Mutating a minibinder against ResD

The target is the DNA-binding response regulator ResD from Gammaproteobacteria.

Target sequence: MSAKILILDDEPMFLDWLEDYVESLGFSVDFSTSIDDANKKLAGASVDDYAALIFDLNVPASSEFESVLEQRGKLFQEFRGLFIAQQARTKGINGNRIIVYSVHDKPEVEDMCQRLNVSYIPKGRARALKDRLASILTRA

Starting binder: QSKKELKEIYKAFYKRIKELGIEPDEELQTIFYYILYMTKKNKKGFKKFKEIIKIKNKEEFIKNMKELKKELKSQ

The predicted pose of the binder on its target:
């Protein structure tokens, strides 16, 4: 599906409004509830398969994946979704299409988002998220 | 907490603020999502959250939401 958005969050029931909004813009949602699944989807994707990517930070991972995260450092071990954001950037996905949407507002999280050139939007800022998505998804 | 309990408290929050005439502005929603996500695996915090949802006074409700966020953040 060339009109897809990847969402990584382990509480999809709290994001029904976001899925509805994305669908109202003509896009479909590819939803992941684990780091392993999101990483697999990214590995199999072309750089243009997702029009936008939205990542929560504290999402479940398998024990095998936890070992990978431990090797990458404490920041990724604590905020697993940052690893997925880095993987998307490494794959060549433009950071202007990547949004970290999280309750975790620690300076090191925001600093990493800045270094990766990805957006950080706190949960509860639904207007900001909708505006950012509209900007990304409504290409002239 | 179970997915059912999380769904129920999510709905209860919005029902309560409607009953109290509280505007769900961005500040309150940020506090709500912080508490919601941070109490998923914190039984004591979740119990306090459930008690706050029962508050019938607008000012007391908002005060206790802010205090719970501060308590959770300091842990």
């Amino acid at each position: 599906m060339s009109a897809k958005i990847l969402i990584l969050d382990d509480e999809p029931m709290f994001l029904d409004w976001l899925e509805d909004y994305v669908e109202s813009l003509g896009f479909s949602v590819d939803f992941s509830t684990s780091i392993d699944d999101a990483n697999k989807k990214l590995a199999g994707a072309s750089v243009d398969d997702y029009a936008a990517l939205i990542f929560d930070l504290n999402v479940p991972a398998s024990s095998e994946f936890e070992s990978v995260l431990e090797q990458r450092g404490k920041l990724f071990q604590e905020f697993r979704g940052l690893f997925i954001a880095q993987q998307a950037r490494t794959k060549g996905i433009n950071g202007n299409r990547i949004i970290v949407y999280s309750v975790h507002d620690k300076p090191e999280v925001e600093d990493m988002c800045q270094r990766l050139n990805v957006s950080y939007i706190p949960k509860g800022r639904a207007r900001a998220l909708k505006d950012r998505l509209a900007s990304i998804l409504t290409r002239a | 907490q179970s997915k059912k309990e999380l769904k129920e408290i999510y709905k209860a929050f919005y029902k309560r603020i409607k009953e109290l005439g509280i505007e769900p502005d961005e500040e309150l929603q940020t506090i709500f999502y912080y508490i919601l996500y941070m109490t998923k695996k914190n039984k004591k915090g979740f119990k306090k959250f459930k008690e706050i949802i029962k508050i019938k006074n607008k000012e007391e409700f908002i005060k206790n939401m802010k205090e719970l966020k501060k308590e959770l953040k300091s842990q």

All structures and changes in binding described here are computed, not measured.

Step 1. Leu36Val/Lys73Arg ranks far lower than the starting design. In the starting binder, Leu36 on helix 2 rests against the target's Phe14, and Lys73 on helix 4 forms a salt bridge with the target's Asp105. Arginine keeps the charge, while the shorter valine may fall short of Phe14. The variant has no reliable docked model, so that remains a guess.

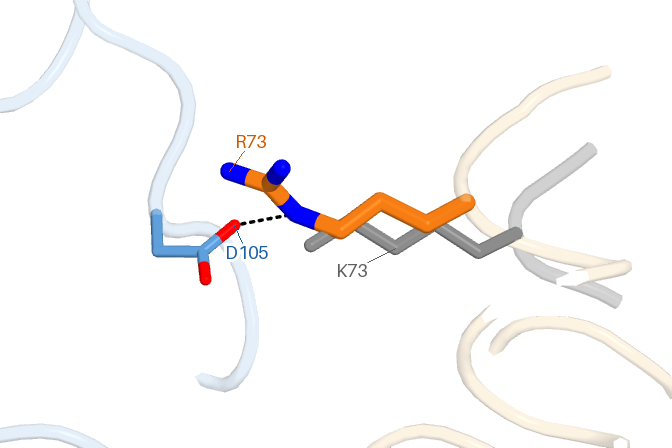
Lys73Arg near the target's Asp105, with the old side chain in gray, the new one in orange and target residues in blue. Here and below, any dashes link polar atoms that lie close in one sampled model; the description keeps to bonds found in a majority of the models.

Step 2. Lys7Val/Tyr10Met is predicted to impair binding. On the binder's first helix, Met10 still touches the target's Phe14, as the tyrosine did, but Val7 loses the lysine's contact with the target's Met13. Valine may be too short here, though giving up the ring at position 10 could also matter.

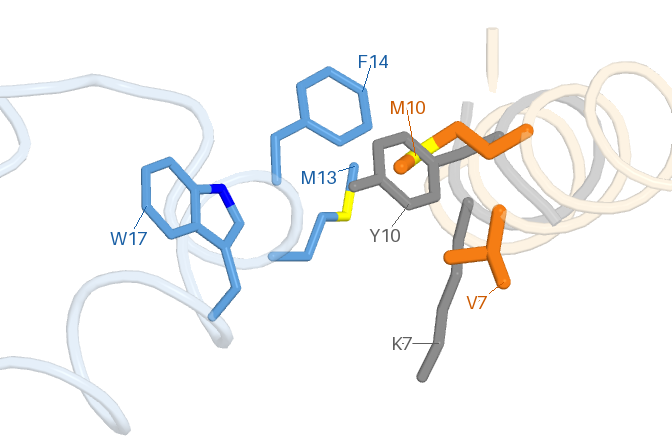
Tyr10Met and Lys7Val beside the target's Met13, Phe14 and Trp17.

Step 3. Lys7Asp/Thr30Arg underperforms badly in silico, and its placement on the target is uncertain. Aspartate puts a short, charged group where lysine lay against the target's hydrophobic Met13. Thr30, on helix 2, only grazed the target's Lys123, Gly124 and Arg125, and a bulky arginine could crowd that loop or be repelled by its positive charge.

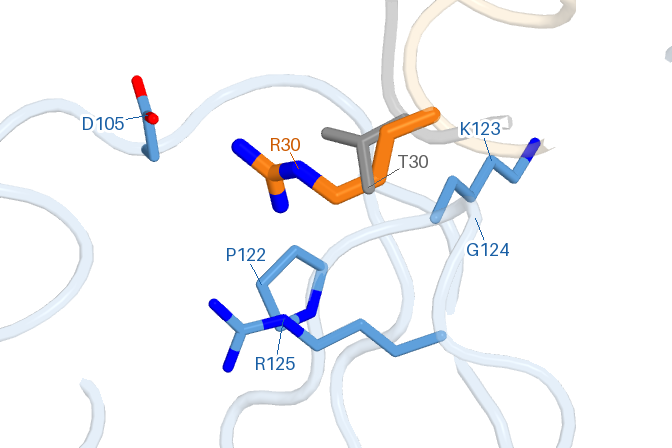
Thr30Arg and the target loop from Pro122 to Arg125.

Step 4. Pro24Glu/Lys70Glu ranks higher and becomes the running best. Neither original residue had a stable contact with the target. Glu70 on helix 4 still has none, but Glu24, in a binder loop, forms a salt bridge with the target's Arg127, a plausible source of the gain. Other contacts shift too: the binder's Thr30 settles against Gly124 and Arg125, while its Tyr37 trades a hydrogen bond to Asp9 for one to Asn58 and leaves Glu11 and Phe14.

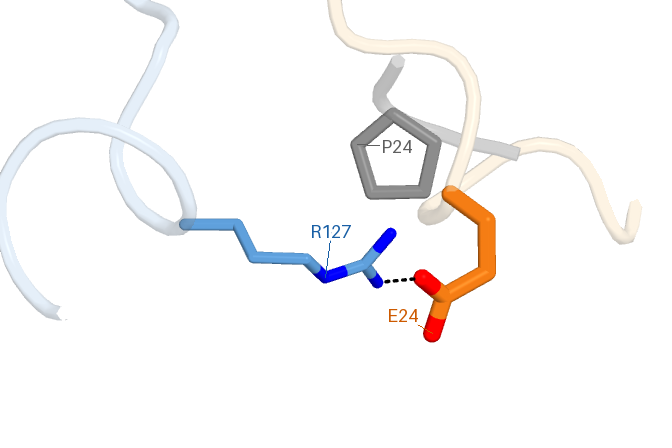
Pro24Glu and the target's Arg127, with the two binder models superimposed.

Step 5. Glu24Ala/Glu26Ser is predicted to diminish binding sharply. Alanine gives up the new salt bridge. In the running best, Glu26 on helix 2 lies against the target's Arg125 and hydrogen-bonds to the backbone of Arg127, whereas serine only brushes Arg125. Removing both acids probably leaves this basic patch poorly matched, despite new contacts from the binder's Leu6 and Asp25.

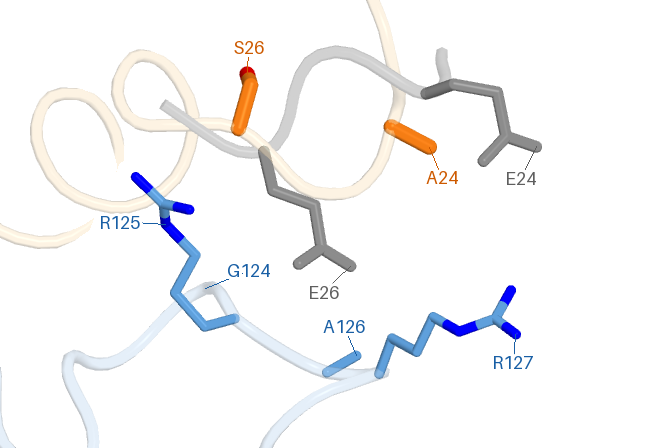
Glu26Ser and Glu24Ala beside target residues Gly124 to Arg127.

Step 6. Glu24Asp/Glu26Asp also ranks far below the running best. Both charges survive, but each side chain is a carbon shorter. Asp24 loses the salt bridge to the target's Arg127, and Asp26 stays with Arg125 but drops the hydrogen bond to Arg127. Negative charge alone seems insufficient without glutamate's reach.

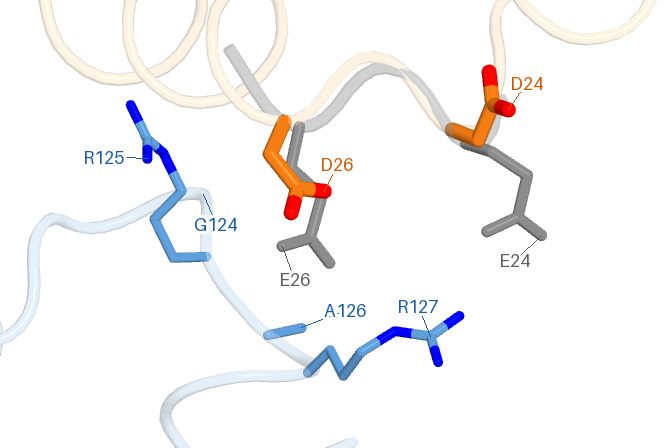
Glu26Asp and Glu24Asp beside target residues Gly124 to Arg127.

Step 7. Glu26Met/Glu27Met is predicted to be very harmful, and no dependable complex emerges. Methionine has length but lacks the carboxylate that suited Glu26 to the target's Arg125 and Arg127. The binder's Glu27 hardly touched Arg125, though its charge may have helped from a distance.

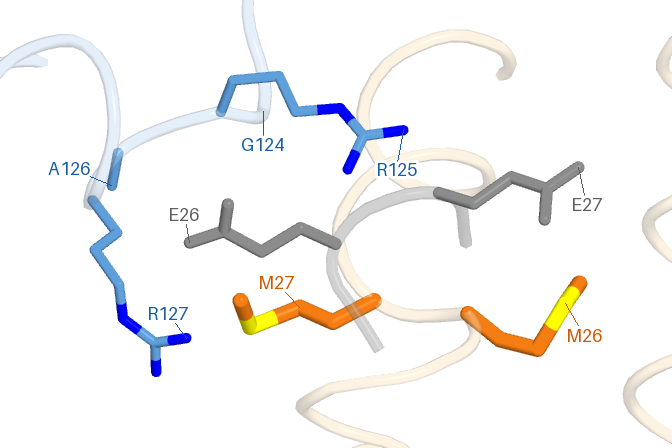
Glu26Met and Glu27Met near the target's Arg125 and Arg127, with the two binder models superimposed.

Step 8. Tyr14Ile/Tyr33Gln underperforms the running best in silico. Binder position 14 makes no lasting target contact with either side chain. Tyr33 on helix 2 covers the target's Lys123 and Gly124, while glutamine keeps only Lys123. A flat ring may suit the backbone exposed at a glycine, and contacts gained elsewhere do not offset the changes.

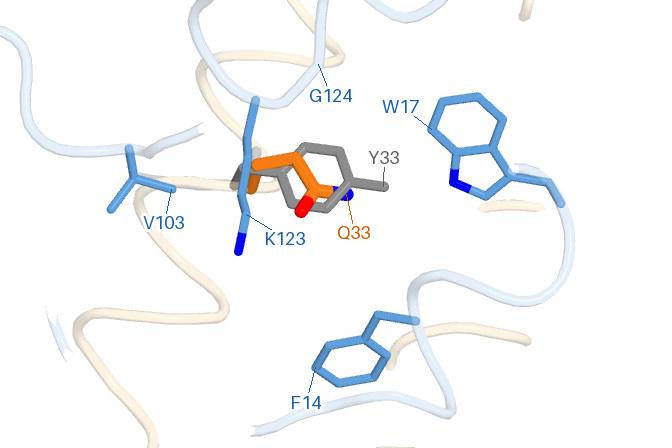
Tyr33Gln with the target's Phe14, Trp17, Val103, Lys123 and Gly124.

Step 9. Glu26Arg/Lys40Pro is predicted to impair binding severely. Arg26 still lies against the target's Arg125 but brings a positive charge close to Arg127. Pro40 loses the lysine's salt bridge to the target's Glu11 and may distort helix 2. The binder's Tyr37 also lets go of Asn58, so there are several possible causes.

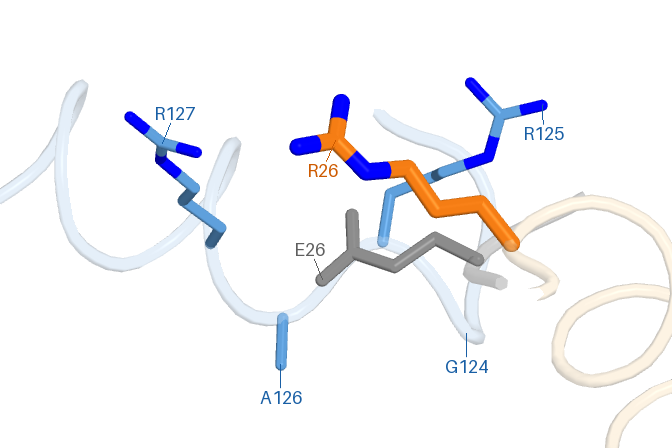
Glu26Arg beside the target's Arg125 and Arg127.

Step 10. Lys7Tyr/Thr30Val outperforms the running best in silico and takes its place. Lysine touched only the target's Met13, but Tyr7 spans Met13 and Phe14, a hydrophobic patch well suited to an aromatic ring. Val30 keeps threonine's contacts with the target's Gly124 and Arg125, with a similar shape and a methyl in place of the hydroxyl. The binder's Lys3 also comes to rest on Met13. Better nonpolar packing is a likely explanation, though the credit cannot be divided between the mutations.

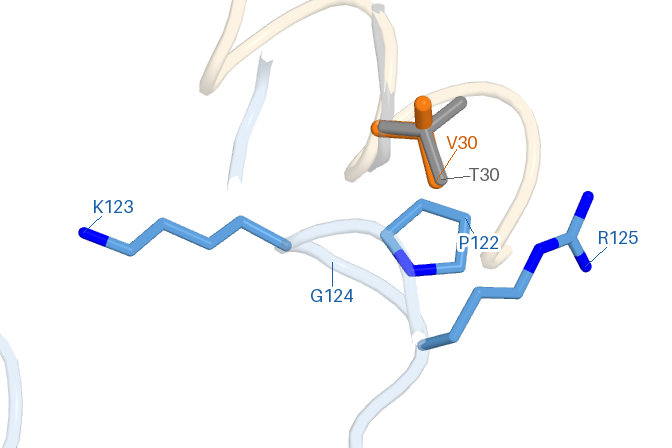
Thr30Val and the target loop from Pro122 to Arg125.

Step 11. Tyr33Gln/Lys58Glu ranks lower than the new running best. Gln33 again holds the target's Lys123 and loses Gly124. Binder position 58, on helix 4, has no stable target contact before or after, so suspicion falls on the missing ring.

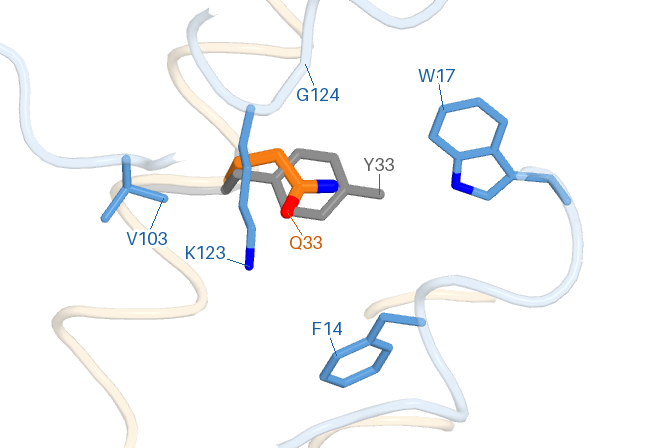
Tyr33Gln near the target's Lys123 and Gly124.

Step 12. Lys40Arg/Leu68Phe is predicted to be harmless, ranking about level with the running best, and is not kept. Arginine preserves the salt bridge to the target's Glu11, which suggests that either long, basic side chain will serve. Position 68 on the binder's helix 4 does not engage the target as leucine or phenylalanine.

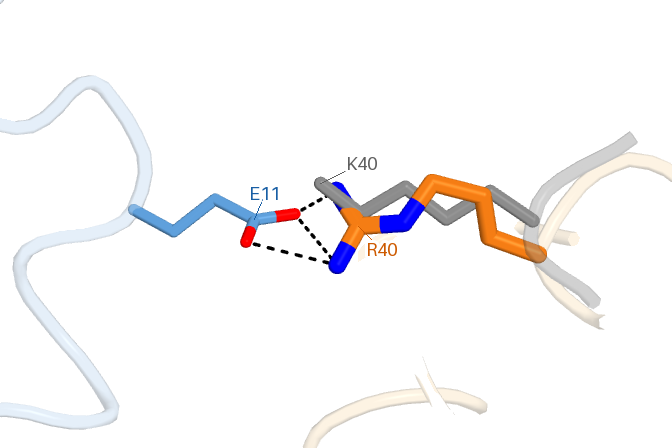
Lys40Arg and the target's Glu11.

Step 13. Tyr33Gln/Lys73Arg is predicted to diminish binding. Lys73 has no persistent target contact in the running best, and arginine restores a salt bridge to the target's Asp105. Gln33, however, once more loses the target's Gly124. Its decline alongside three different partner mutations strongly suggests that tyrosine matters here.

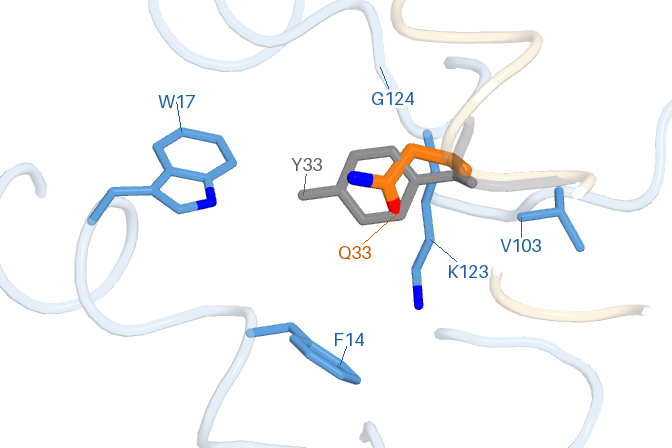
Tyr33Gln shown with the target's Val103, Lys123 and Gly124.

Step 14. Tyr7Phe/Glu26Ile ranks much lower. Phe7 keeps tyrosine's contacts with the target's Met13 and Phe14. Ile26 still touches the target's Arg125 but loses both the packing and the backbone hydrogen bond that glutamate made with Arg127. Position 26 is therefore the likelier cause, as a nonpolar side chain can supply neither that bond nor a complementary charge.

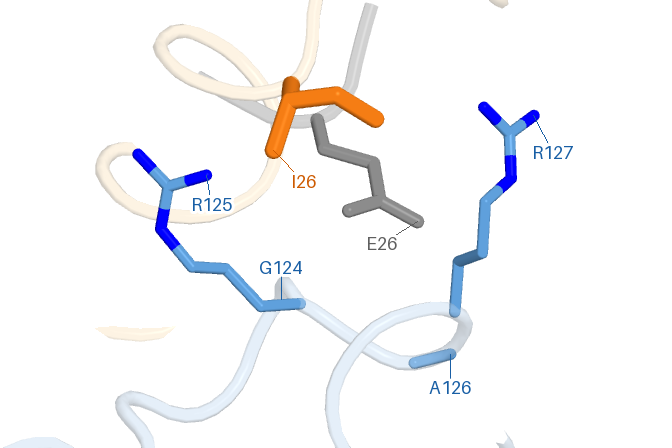
Glu26Ile beside the target's Arg125 and Arg127.

Step 15. Glu24Gln/Leu36Glu is predicted to do great harm to binding, and the variant cannot be placed with confidence. Glu24 by now only grazes the target's Arg127, so there is little direct contact to lose. Glu36 replaces a leucine lying against the target's Phe14, and a charge could be costly beside that ring and the target's acidic Glu11.

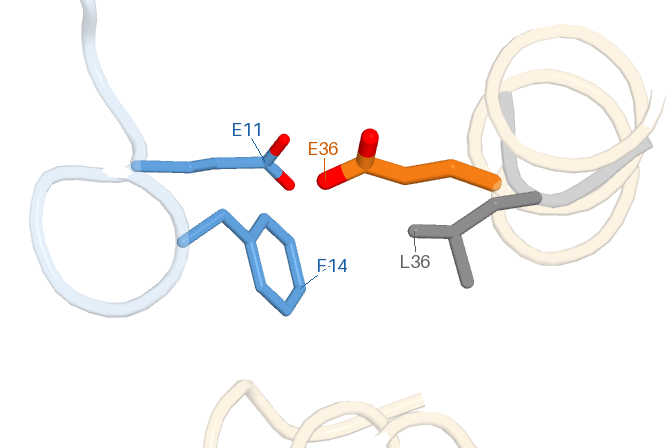
Leu36Glu near the target's Glu11 and Phe14, with the two binder models superimposed.

Step 16. Glu24Gln/Tyr33Glu underperforms by a wide margin in silico. Gln24 loses even the faint contact with the target's Arg127. Glu33 lies against the target's Lys123 without forming a salt bridge, and it loses Gly124. An opposite charge appears to be no substitute for the ring, although neutralizing position 24 may add to the damage.

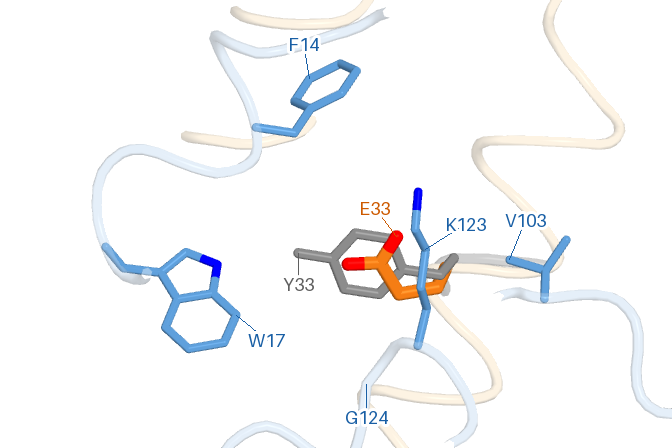
Tyr33Glu near the target's Lys123 and Gly124.

Step 17. Gln29Leu/Leu36Val is predicted to impair binding greatly. On helix 2, Leu29 keeps just a trace of glutamine's contact with the target's Gly124. Val36 no longer reaches the target's Phe14, and the binder's Tyr7 slips off that ring as well. A regained salt bridge between the binder's Lys73 and Asp105 does not compensate. As in step 1, valine looks too short for position 36.

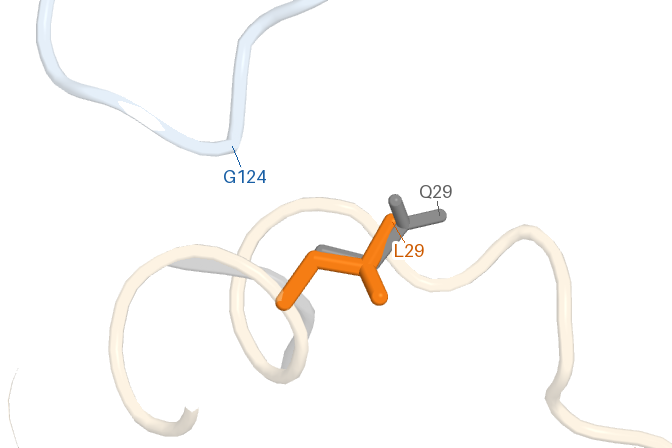
Gln29Leu and the target's Gly124.

The best design overall comes from step 10 and carries Lys7Tyr/Pro24Glu/Thr30Val/Lys70Glu. It ranks far higher than the starting binder, and its interface is predicted with confidence.

Final binder: QSKKELYEIYKAFYKRIKELGIEEDEELQVIFYYILYMTKKNKKGFKKFKEIIKIKNKEEFIKNMKELKEELKSQ

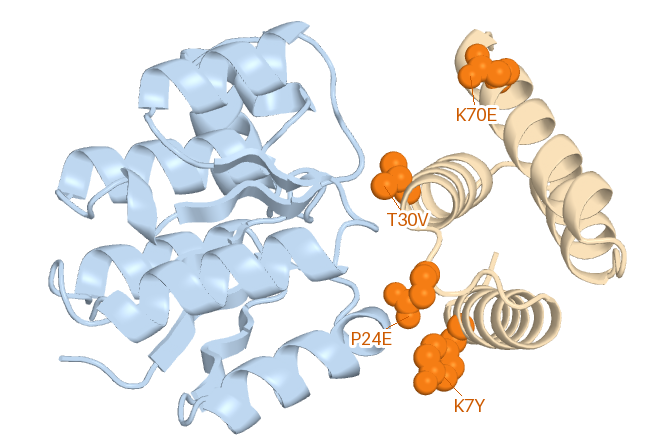
The final complex, with the target in pale blue, the binder in pale orange and side chains that differ from the start as orange spheres.

Every step changed two residues, so preferences at single positions are inferences. At the target's Met13 and Phe14, the predictions favor broad hydrophobic cover from the binder: an aromatic ring at 7, tyrosine at 10 and leucine at 36, with Lys3 alongside. Short or acidic side chains at 7 and 36 are best avoided.

Along the target's Lys123 to Arg127, they favor glutamate at binder position 26, where every variant with a shorter, nonpolar or positive replacement ranks far lower. Glutamate is also preferred at 24, although its salt bridge fades in the final model. Gln29, a compact Val30 and the ring of Tyr33 cover the backbone around the target's Gly124, and the predictions argue against arginine at 30 and glutamine or glutamate at 33.

The binder's Tyr37, never mutated, hydrogen-bonds to the target's Asn58 and rests against Val103 and His104. Facing the target's Glu11, the predictions favor lysine or arginine at binder position 40, and proline there is best avoided.